Design review of a minibinder against arginine deiminase

The binder covers a surface of arginine deiminase from Lactobacillaceae made up of strands, loops and an adjoining helical region. Exposed aliphatic side chains lie among charged ones, with several acidic groups in the loops and basic groups on the helices.

Target sequence: MIKKSDYPRYIQMLKRRPEFSGFTPDEFNQLEQQVRIKEYPKGQLLFDQADTRSRFYFVISGLLRSERIDETGDFSFYSFIAENKGFPYRGLFHDHEYAYAVNTMTPAVVASFPMAEFENLLTRNSEMMKRVVVEMGQIINENEDQLQQMVTSSASDRVRNALKILGRKLGNQLADDRWFVPYAITLIELAKMAGTTRETASQVVQRLEADGQIIYEHKHFTIFIK

The starting design is a helical minibinder of 84 residues that meets this surface mainly through its third helix.

Starting sequence: SLLLAFRRAVEEFDRNPSEETLDRVGIALEGLRQDAVAKAQAADDDDDDDDDADDDADRARIQFLLAHREYIRKMKAYRRRRQQ

Computed backbone of the complex, before any changes:
Amino acid sequence: MIKKSDYPRYIQMLKRRPEFSGFTPDEFNQLEQQVRIKEYPKGQLLFDQADTRSRFYFVISGLLRSERIDETGDFSFYSFIAENKGFPYRGLFHDHEYAYAVNTMTPAVVASFPMAEFENLLTRNSEMMKRVVVEMGQIINENEDQLQQMVTSSASDRVRNALKILGRKLGNQLADDRWFVPYAITLIELAKMAGTTRETASQVVQRLEADGQIIYEHKHFTIFIK
Amino acid sequence: SLLLAFRRAVEEFDRNPSEETLDRVGIALEGLRQDAVAKAQAADDDDDDDDDADDDADRARIQFLLAHREYIRKMKAYRRRRQQ
């Protein structure tokens, strides 16, 4: 449980982040007055597609997932949200409901603010609005890269590429040719990221292990793929 | 099962819409949420060789998400009609 006496430490960290550092002291103080900082256990839903889009979130620690599934439970996209990232940027100023679901993949500490206040401050601060536009562009690039992989690559190549992305985005570099992903990632989660089945993801992981290109122990990846 | 309890609560609400029957749907939904969280935590604590536990946790998570979405849509529709 996060005590109110711990908030100042988290608030100072948030102030330094690019997601907030362009706000004036008065503007950030308005966000700070309504901030919630919570601990979440693994597997907890933050919001789903249909929930009113009432809050903007920032991951202080841990790993979250975002996913959009249809009425039959079929996946339409699957991604993760690393620590030190805000969300959702999709739907800012426009959507009444969230466009995707977010769950915790690990125990997490997450800050949140009223969405209406965040949006109002952005309309009054062109530097912060520009930063938001840049972040949206980066998210678009990532999604278009994923789409390109789905169209042009085999399932085996998509799993290999997903592992490279995990190493690049989440990994701690242990050596020039070695990245350790410090989160448990299941084969089902890897498969969802790669747009394939768990069986296919398992076969590719086994092959890459046999070739010395990865290590997969206790659901943690060590990646030697450049 | 927990999913069957949820389905039954939804059927009763559909048949007899009221605050009481809606509340019963919410209670059944909470059971599904707790099950999904428990399965996620149990799979994390188990031996890495138990792919079935990972599958069960994933199914429970998706099952809860779909139930949650159904509940929210029904609750919003019911509240709207009551206020009209």
């Amino acid at each position: 449980m996060i005590k109110k006496s711990d908030y100042p430490r988290y608030i100072q960290m948030l102030k330094r982040r690019p997601e907030f550092s362009g706000f004036t002291p008065d503007e950030f103080n308005q966000l700070e007055q309504q901030v919630r900082i919570k601990e979440y256990p693994k597997g907890q839903l933050l919001f789903d597609q249909a929930d009113t889009r009432s809050r903007f979130y920032f991951v202080i620690s841990g790993l979250l997932r975002s996913e959009r599934i249809d009425e039959t439970g079929d996946f339409s996209f699957y991604s993760f949200i690393a620590e030190n990232k805000g969300f959702p940027y999709r739907g800012l100023f426009h959507d009444h409901e969230y466009a995707y679901a977010v769950n915790t993949m690990t125990p997490a500490v997450v800050a949140s603010f009223p969405m209406a206040e965040f949006e109002n401050l952005l309309t009054r601060n062109s530097e912060m609005m520009k930063r938001v536009v840049v972040e949206m562009g980066q998210i678009i690039n990532e999604n278009e890269d994923q789409l390109q992989q789905m169209v042009t690559s085999s399932a085996s190549d998509r799993v290999r590429n997903a592992l490279k992305i995990l190493g690049r985005k989440l990994g701690n570099q242990l050596a020039d040719d070695r990245w350790f992903v410090p989160y448990a990632i299941t084969l089902i989660e890897l498969a969802k990221m790669a747009g394939t089945t768990r069986e296919t993801a398992s076969q590719v992981v086994q092959r890459l292990e046999a070739d010395g290109q990865i290590i997969y122990e206790h659901k943690h990846f060590t990646i030697f793929i450049k | 099962s927990l999913l069957l309890a949820f389905r039954r609560a939804v059927e009763e609400f559909d048949r007899n819409p009221s605050e009481e029957t809606l509340d019963r749907v919410g209670i059944a939904l909470e059971g599904l949420r707790q099950d999904a969280v428990a399965k996620a935590q149990a799979a994390d604590d188990d031996d890495d060789d138990d792919d079935d536990a990972d599958d069960d946790a994933d199914r429970a998570r998706i099952q809860f998400l779909l139930a949650h979405r159904e509940y929210i849509r029904k609750m919003k529709a019911y509240r709207r009609r009551r206020q009209q």

All structures here, and all verdicts on whether a substitution strengthens, weakens or maintains binding, are computed rather than measured. Each trial modifies the working design, meaning the best one so far.

Trial 1 puts alanine in place of Val25 in the binder's second helix, and predicted affinity is essentially unchanged. Neither side chain makes a lasting contact with the target, which probably explains the tolerance. Elsewhere, binder His68 settles against target Asp51 and binder Leu65 loses touch with target Ala101, to no clear net effect. Val25 stays.

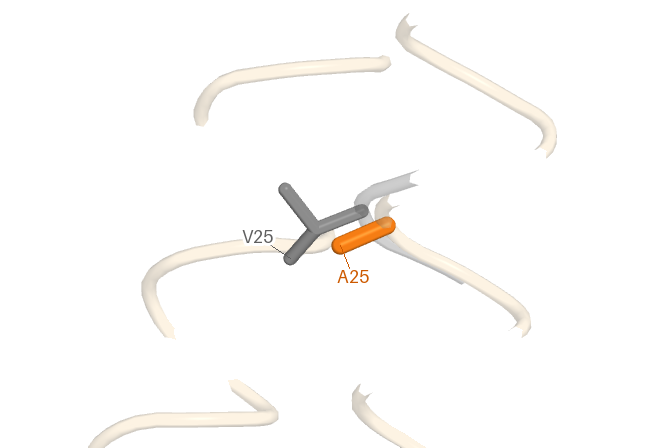
Alanine (orange) in place of binder Val25 (gray), with no target residue, otherwise shown in blue, near enough to draw. Each close-up shows one of several predicted models, with close polar atoms joined by dashes; the text goes by what most predictions agree on, which may be fewer bonds.

In trial 2, methionine in place of Arg61 in the binder's third helix is predicted to bind far worse. The arginine forms a salt bridge with target Glu67 and rests against target Arg65, although this brings it near the positive charges of both Arg65 and target Lys192. Methionine would remove that repulsion, but it cannot pair with the glutamate. The variant cannot be placed reliably on the target, so its contacts are unknown. A reasonable inference is that the salt bridge helps position the helix and outweighs the nearby like charges. Arg61 is retained.

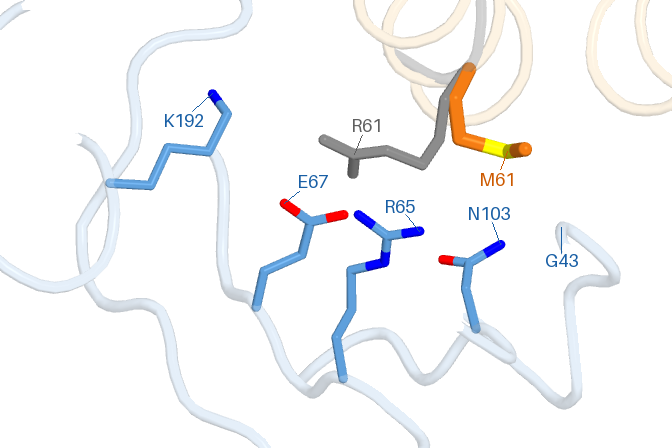
Methionine in place of binder Arg61, overlaid on the earlier design's pose, with target Gly43, Arg65, Glu67, Asn103 and Lys192.

With leucine in place of Phe64, also in the binder's third helix, predicted affinity increases in trial 3. Both side chains lie against target Leu45, but the neighbors gain contacts: binder Leu65 now reaches target Glu67, and binder His68 packs against target Asp51. The smaller leucine may preserve the hydrophobic contact while letting the helix sit more snugly. Leu64 enters the working design.

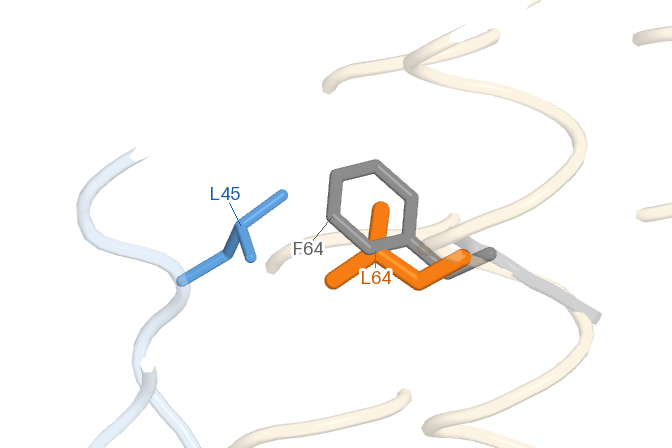
Leucine in place of binder Phe64, beside target Leu45.

Trial 4 places tyrosine in place of binder His68, one turn along the helix, and the variant is expected to be a weaker binder. Histidine touches target Leu45 and Asp51 and hydrogen bonds to the latter. Tyrosine keeps the interactions with Asp51 but leans on target Asp48 instead of Leu45. Binder Leu64 also parts from Leu45, and binder Lys76 loses a hydrogen bond to target Thr52. The larger ring seems to disturb the fit along this loop, and His68 remains.

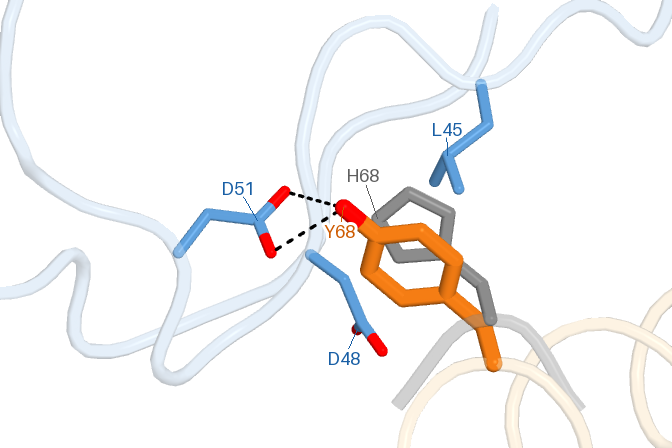
Tyrosine in place of binder His68, with target Leu45, Asp48 and Asp51.

Leucine in place of Asp55, early in the binder's third helix, is predicted to bind better in trial 5. The aspartate lies against target Ile188 and forms a salt bridge with target Arg198. Leucine gives up the bridge and keeps the Ile188 contact. A nonpolar partner probably suits the isoleucine better, since a carboxylate pays a price when it is shielded from water. Leu55 is carried forward alongside Leu64.

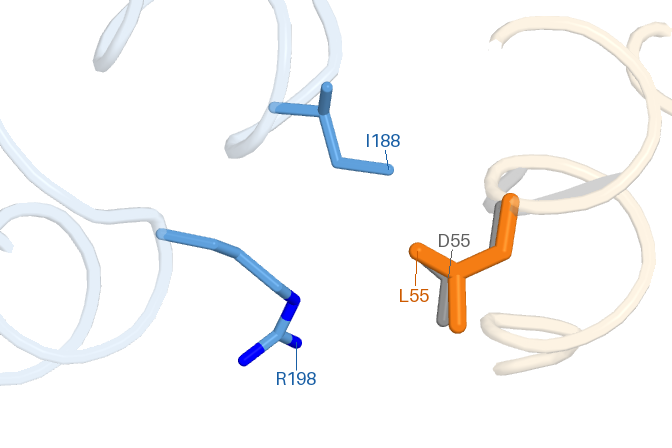
Leucine in place of binder Asp55, with target Ile188 and Arg198.

Trial 6 introduces isoleucine in place of the binder's Asp48, in the loop between its second and third helices, and predicted affinity holds steady. The aspartate touches and hydrogen bonds to target His218, whereas isoleucine finds no stable partner. The His218 interaction therefore appears to contribute little. The substitution is not kept.

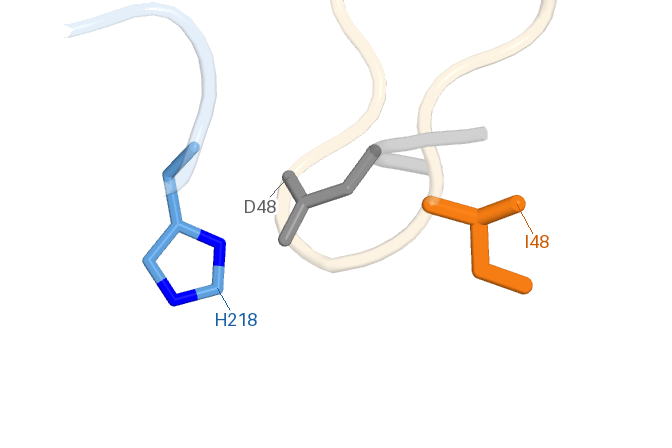
Isoleucine in place of binder Asp48, near target His218.

Threonine in place of binder Asp48, in trial 7, is predicted to bind about as well as the working design. Although its hydroxyl can form hydrogen bonds, threonine does not take over the one to target His218 or make any other persistent contact. The aspartate stays.

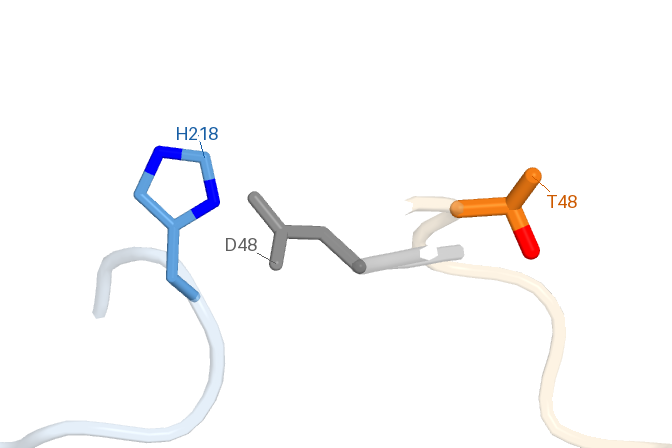
Threonine in place of binder Asp48, near target His218.

Trial 8 tests arginine in place of binder His68, and predicted affinity decreases. Arginine still touches target Leu45 and forms a salt bridge with target Asp51, where histidine has a hydrogen bond. Binder Arg69 also gains packing against target Asp48 and Gln49. However, binder Leu64 loses target Leu45, and binder Leu65 loses target Glu67 and Ile69. As with tyrosine, a larger side chain here seems to cost the neighboring packing more than its own contacts repay. His68 is kept.

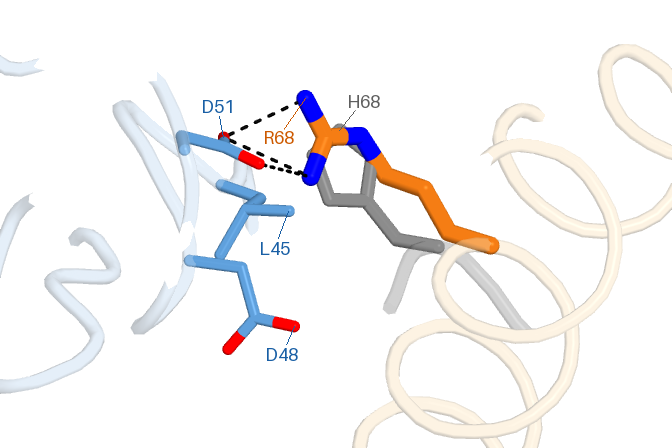
Arginine in place of binder His68, with target Leu45, Asp48 and Asp51.

In trial 9, lysine in place of binder Asp48 leaves predicted affinity about where it is. The contacts with target His218 disappear, and the lysine only grazes target Lys219. Even a reversal of charge seems to matter little at this loop position, and the working design is unchanged.

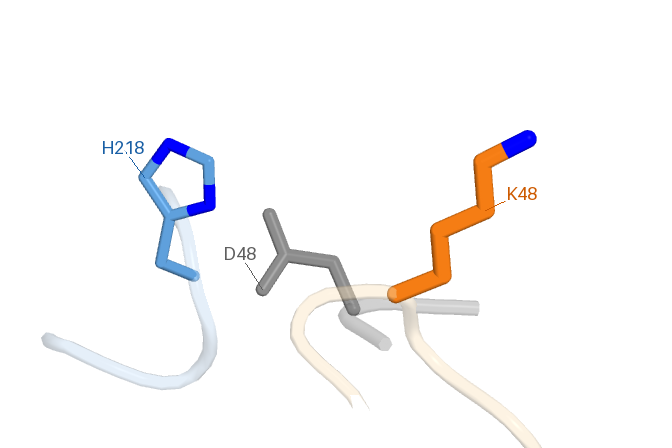
Lysine in place of binder Asp48, near target His218.

Trial 10 has methionine in place of Ile72, farther along the binder's third helix, and is expected to give a comparable binder. Both residues rest on target Ala50 and Asp51, and binder His68 picks up a contact with target Asp48. A branched and a flexible nonpolar side chain apparently cover this loop equally well. Ile72 remains.

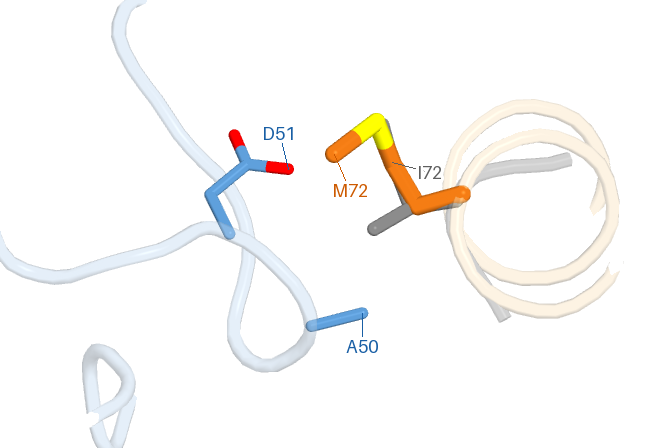
Methionine in place of binder Ile72, with target Ala50 and Asp51.

With phenylalanine in place of binder Leu55, trial 11 shows no clear change in predicted affinity. The ring keeps leucine's contact with target Ile188 and extends to target Arg198, while binder Asp48 gains a hydrogen bond to the backbone of target His218. These additions bring no evident benefit, suggesting that nonpolar cover for Ile188 is what matters and that leucine supplies enough. Leu55 stays.

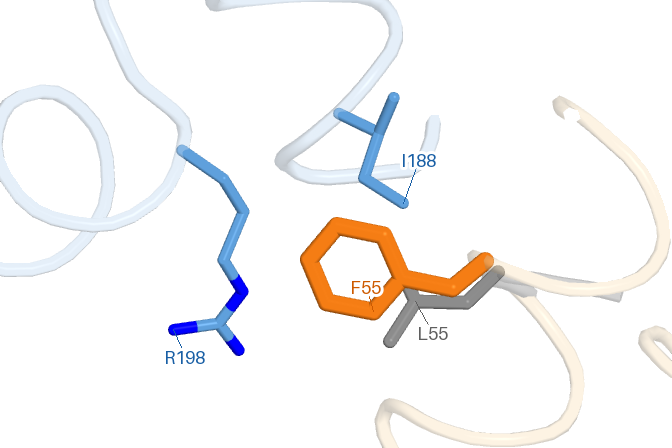
Phenylalanine in place of binder Leu55, with target Ile188 and Arg198.

Trial 12 puts arginine in place of binder Asp48, and the variant is predicted to bind neither better nor worse. Like lysine, arginine gives up target His218 and makes only glancing contact with target Lys219. Its long side chain may remain mostly in water. It is not adopted.

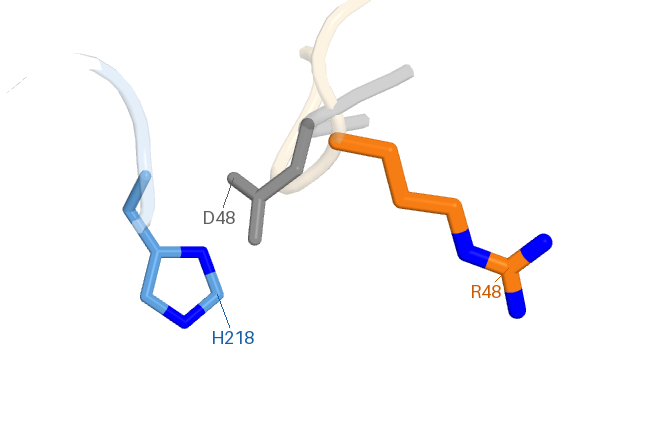
Arginine in place of binder Asp48, near target His218.

In trial 13, with alanine in place of Val37 in the binder's second helix, predicted affinity decreases sharply. Valine nestles against target Pro41 and Gln44, while alanine reaches neither and merely brushes target Lys42. The contact between binder Leu64 and target Leu45 is lost as well. Valine's branched side chain probably braces the binder against this loop and so supports the third helix too. The same truncation is tolerated at binder Val25, which lies away from the interface. Val37 is retained.

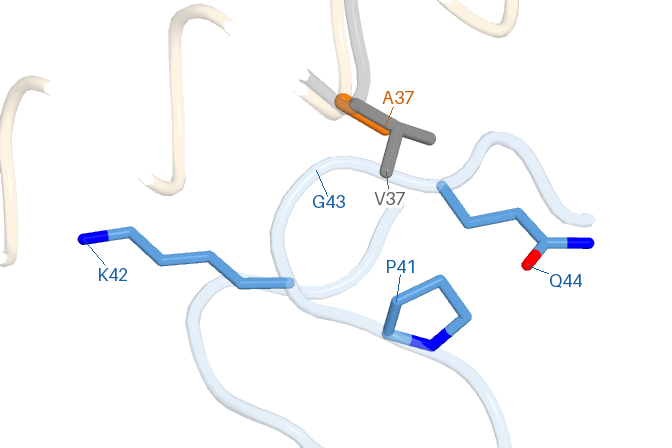
Alanine in place of binder Val37, with target Pro41, Lys42, Gly43 and Gln44.

Tyrosine in place of binder Asp48 gives similar predicted affinity in trial 14. The interactions with target His218 are lost, and the ring finds no settled place on the target. Aliphatic, polar, basic and aromatic replacements thus all fare alike here. The working design keeps its aspartate.

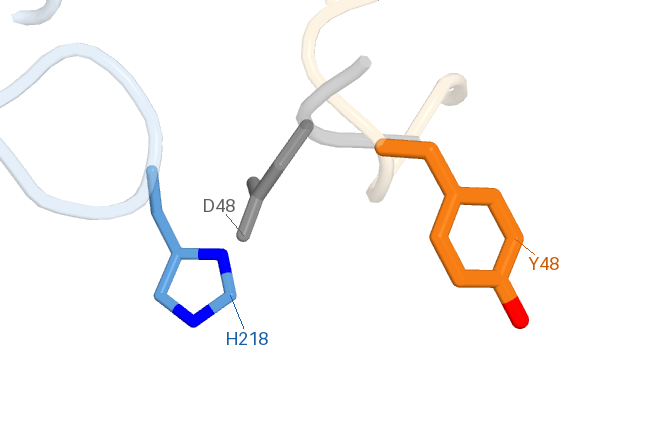
Tyrosine in place of binder Asp48, near target His218.

Trial 15 introduces glutamine in place of Ala43 in the binder's second helix, and the result is expected to be a stronger binder. Alanine hydrogen bonds through its backbone to target Lys219, whereas glutamine only skims target Lys42, Thr186 and Lys219. Binder Asp44 also stops packing against Lys42, though their salt bridge persists. These contacts do not explain the gain. Gln43 joins the working design.

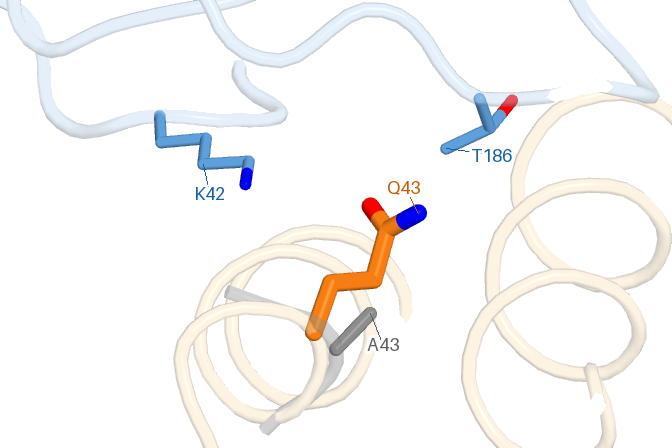
Glutamine in place of binder Ala43, with target Lys42 and Thr186.

The best design overall combines glutamine in place of Ala43, leucine in place of Asp55 and leucine in place of Phe64. It is predicted to bind far better than the starting design, and its interface is modelled with confidence.

Final sequence: SLLLAFRRAVEEFDRNPSEETLDRVGIALEGLRQDAVAKAQAQDDDDDDDDDADLDADRARIQLLLAHREYIRKMKAYRRRRQQ

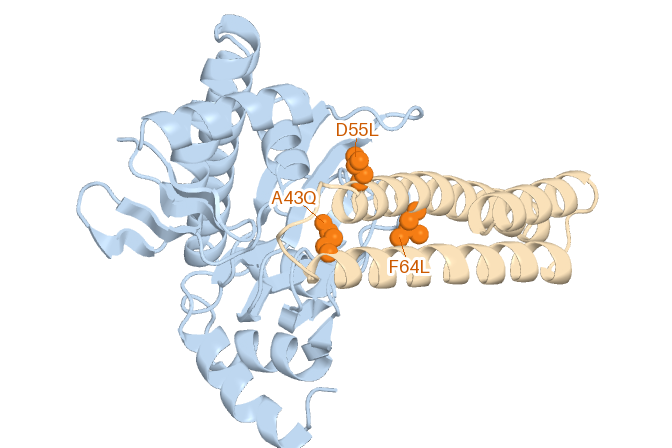
The final complex, with the target in pale blue, the binder in pale orange and the substituted side chains as orange spheres.

Against this target, the predictions favor a helix lined with medium-sized nonpolar side chains. Binder Leu55 covers target Ile188, Leu64 and Leu65 meet target Leu45, and Leu65 and Leu66 meet target Ile69. Leucine is preferred to phenylalanine at binder position 64, either serves at 55, and isoleucine or methionine serves at 72. From the second helix, Val37 fills the space beside target Pro41 and Gln44, and glutamine is favored over alanine at 43 for reasons that remain unclear.

Among the polar positions, the predictions favor keeping binder Arg61 opposite target Glu67 and the compact His68 beside target Leu45 and Asp51. Other acidic binder residues pair with target Lys42, Lys192, Arg198 and Lys219, and basic ones with target Asp48, Glu71 and Glu97, though these retained pairs are untested. The changes to avoid are removing the charge at binder position 61, shortening Val37, and enlarging position 68 at the expense of the packing around target Leu45. Binder position 48 accepts every side chain tried, with no predicted gain from any of them.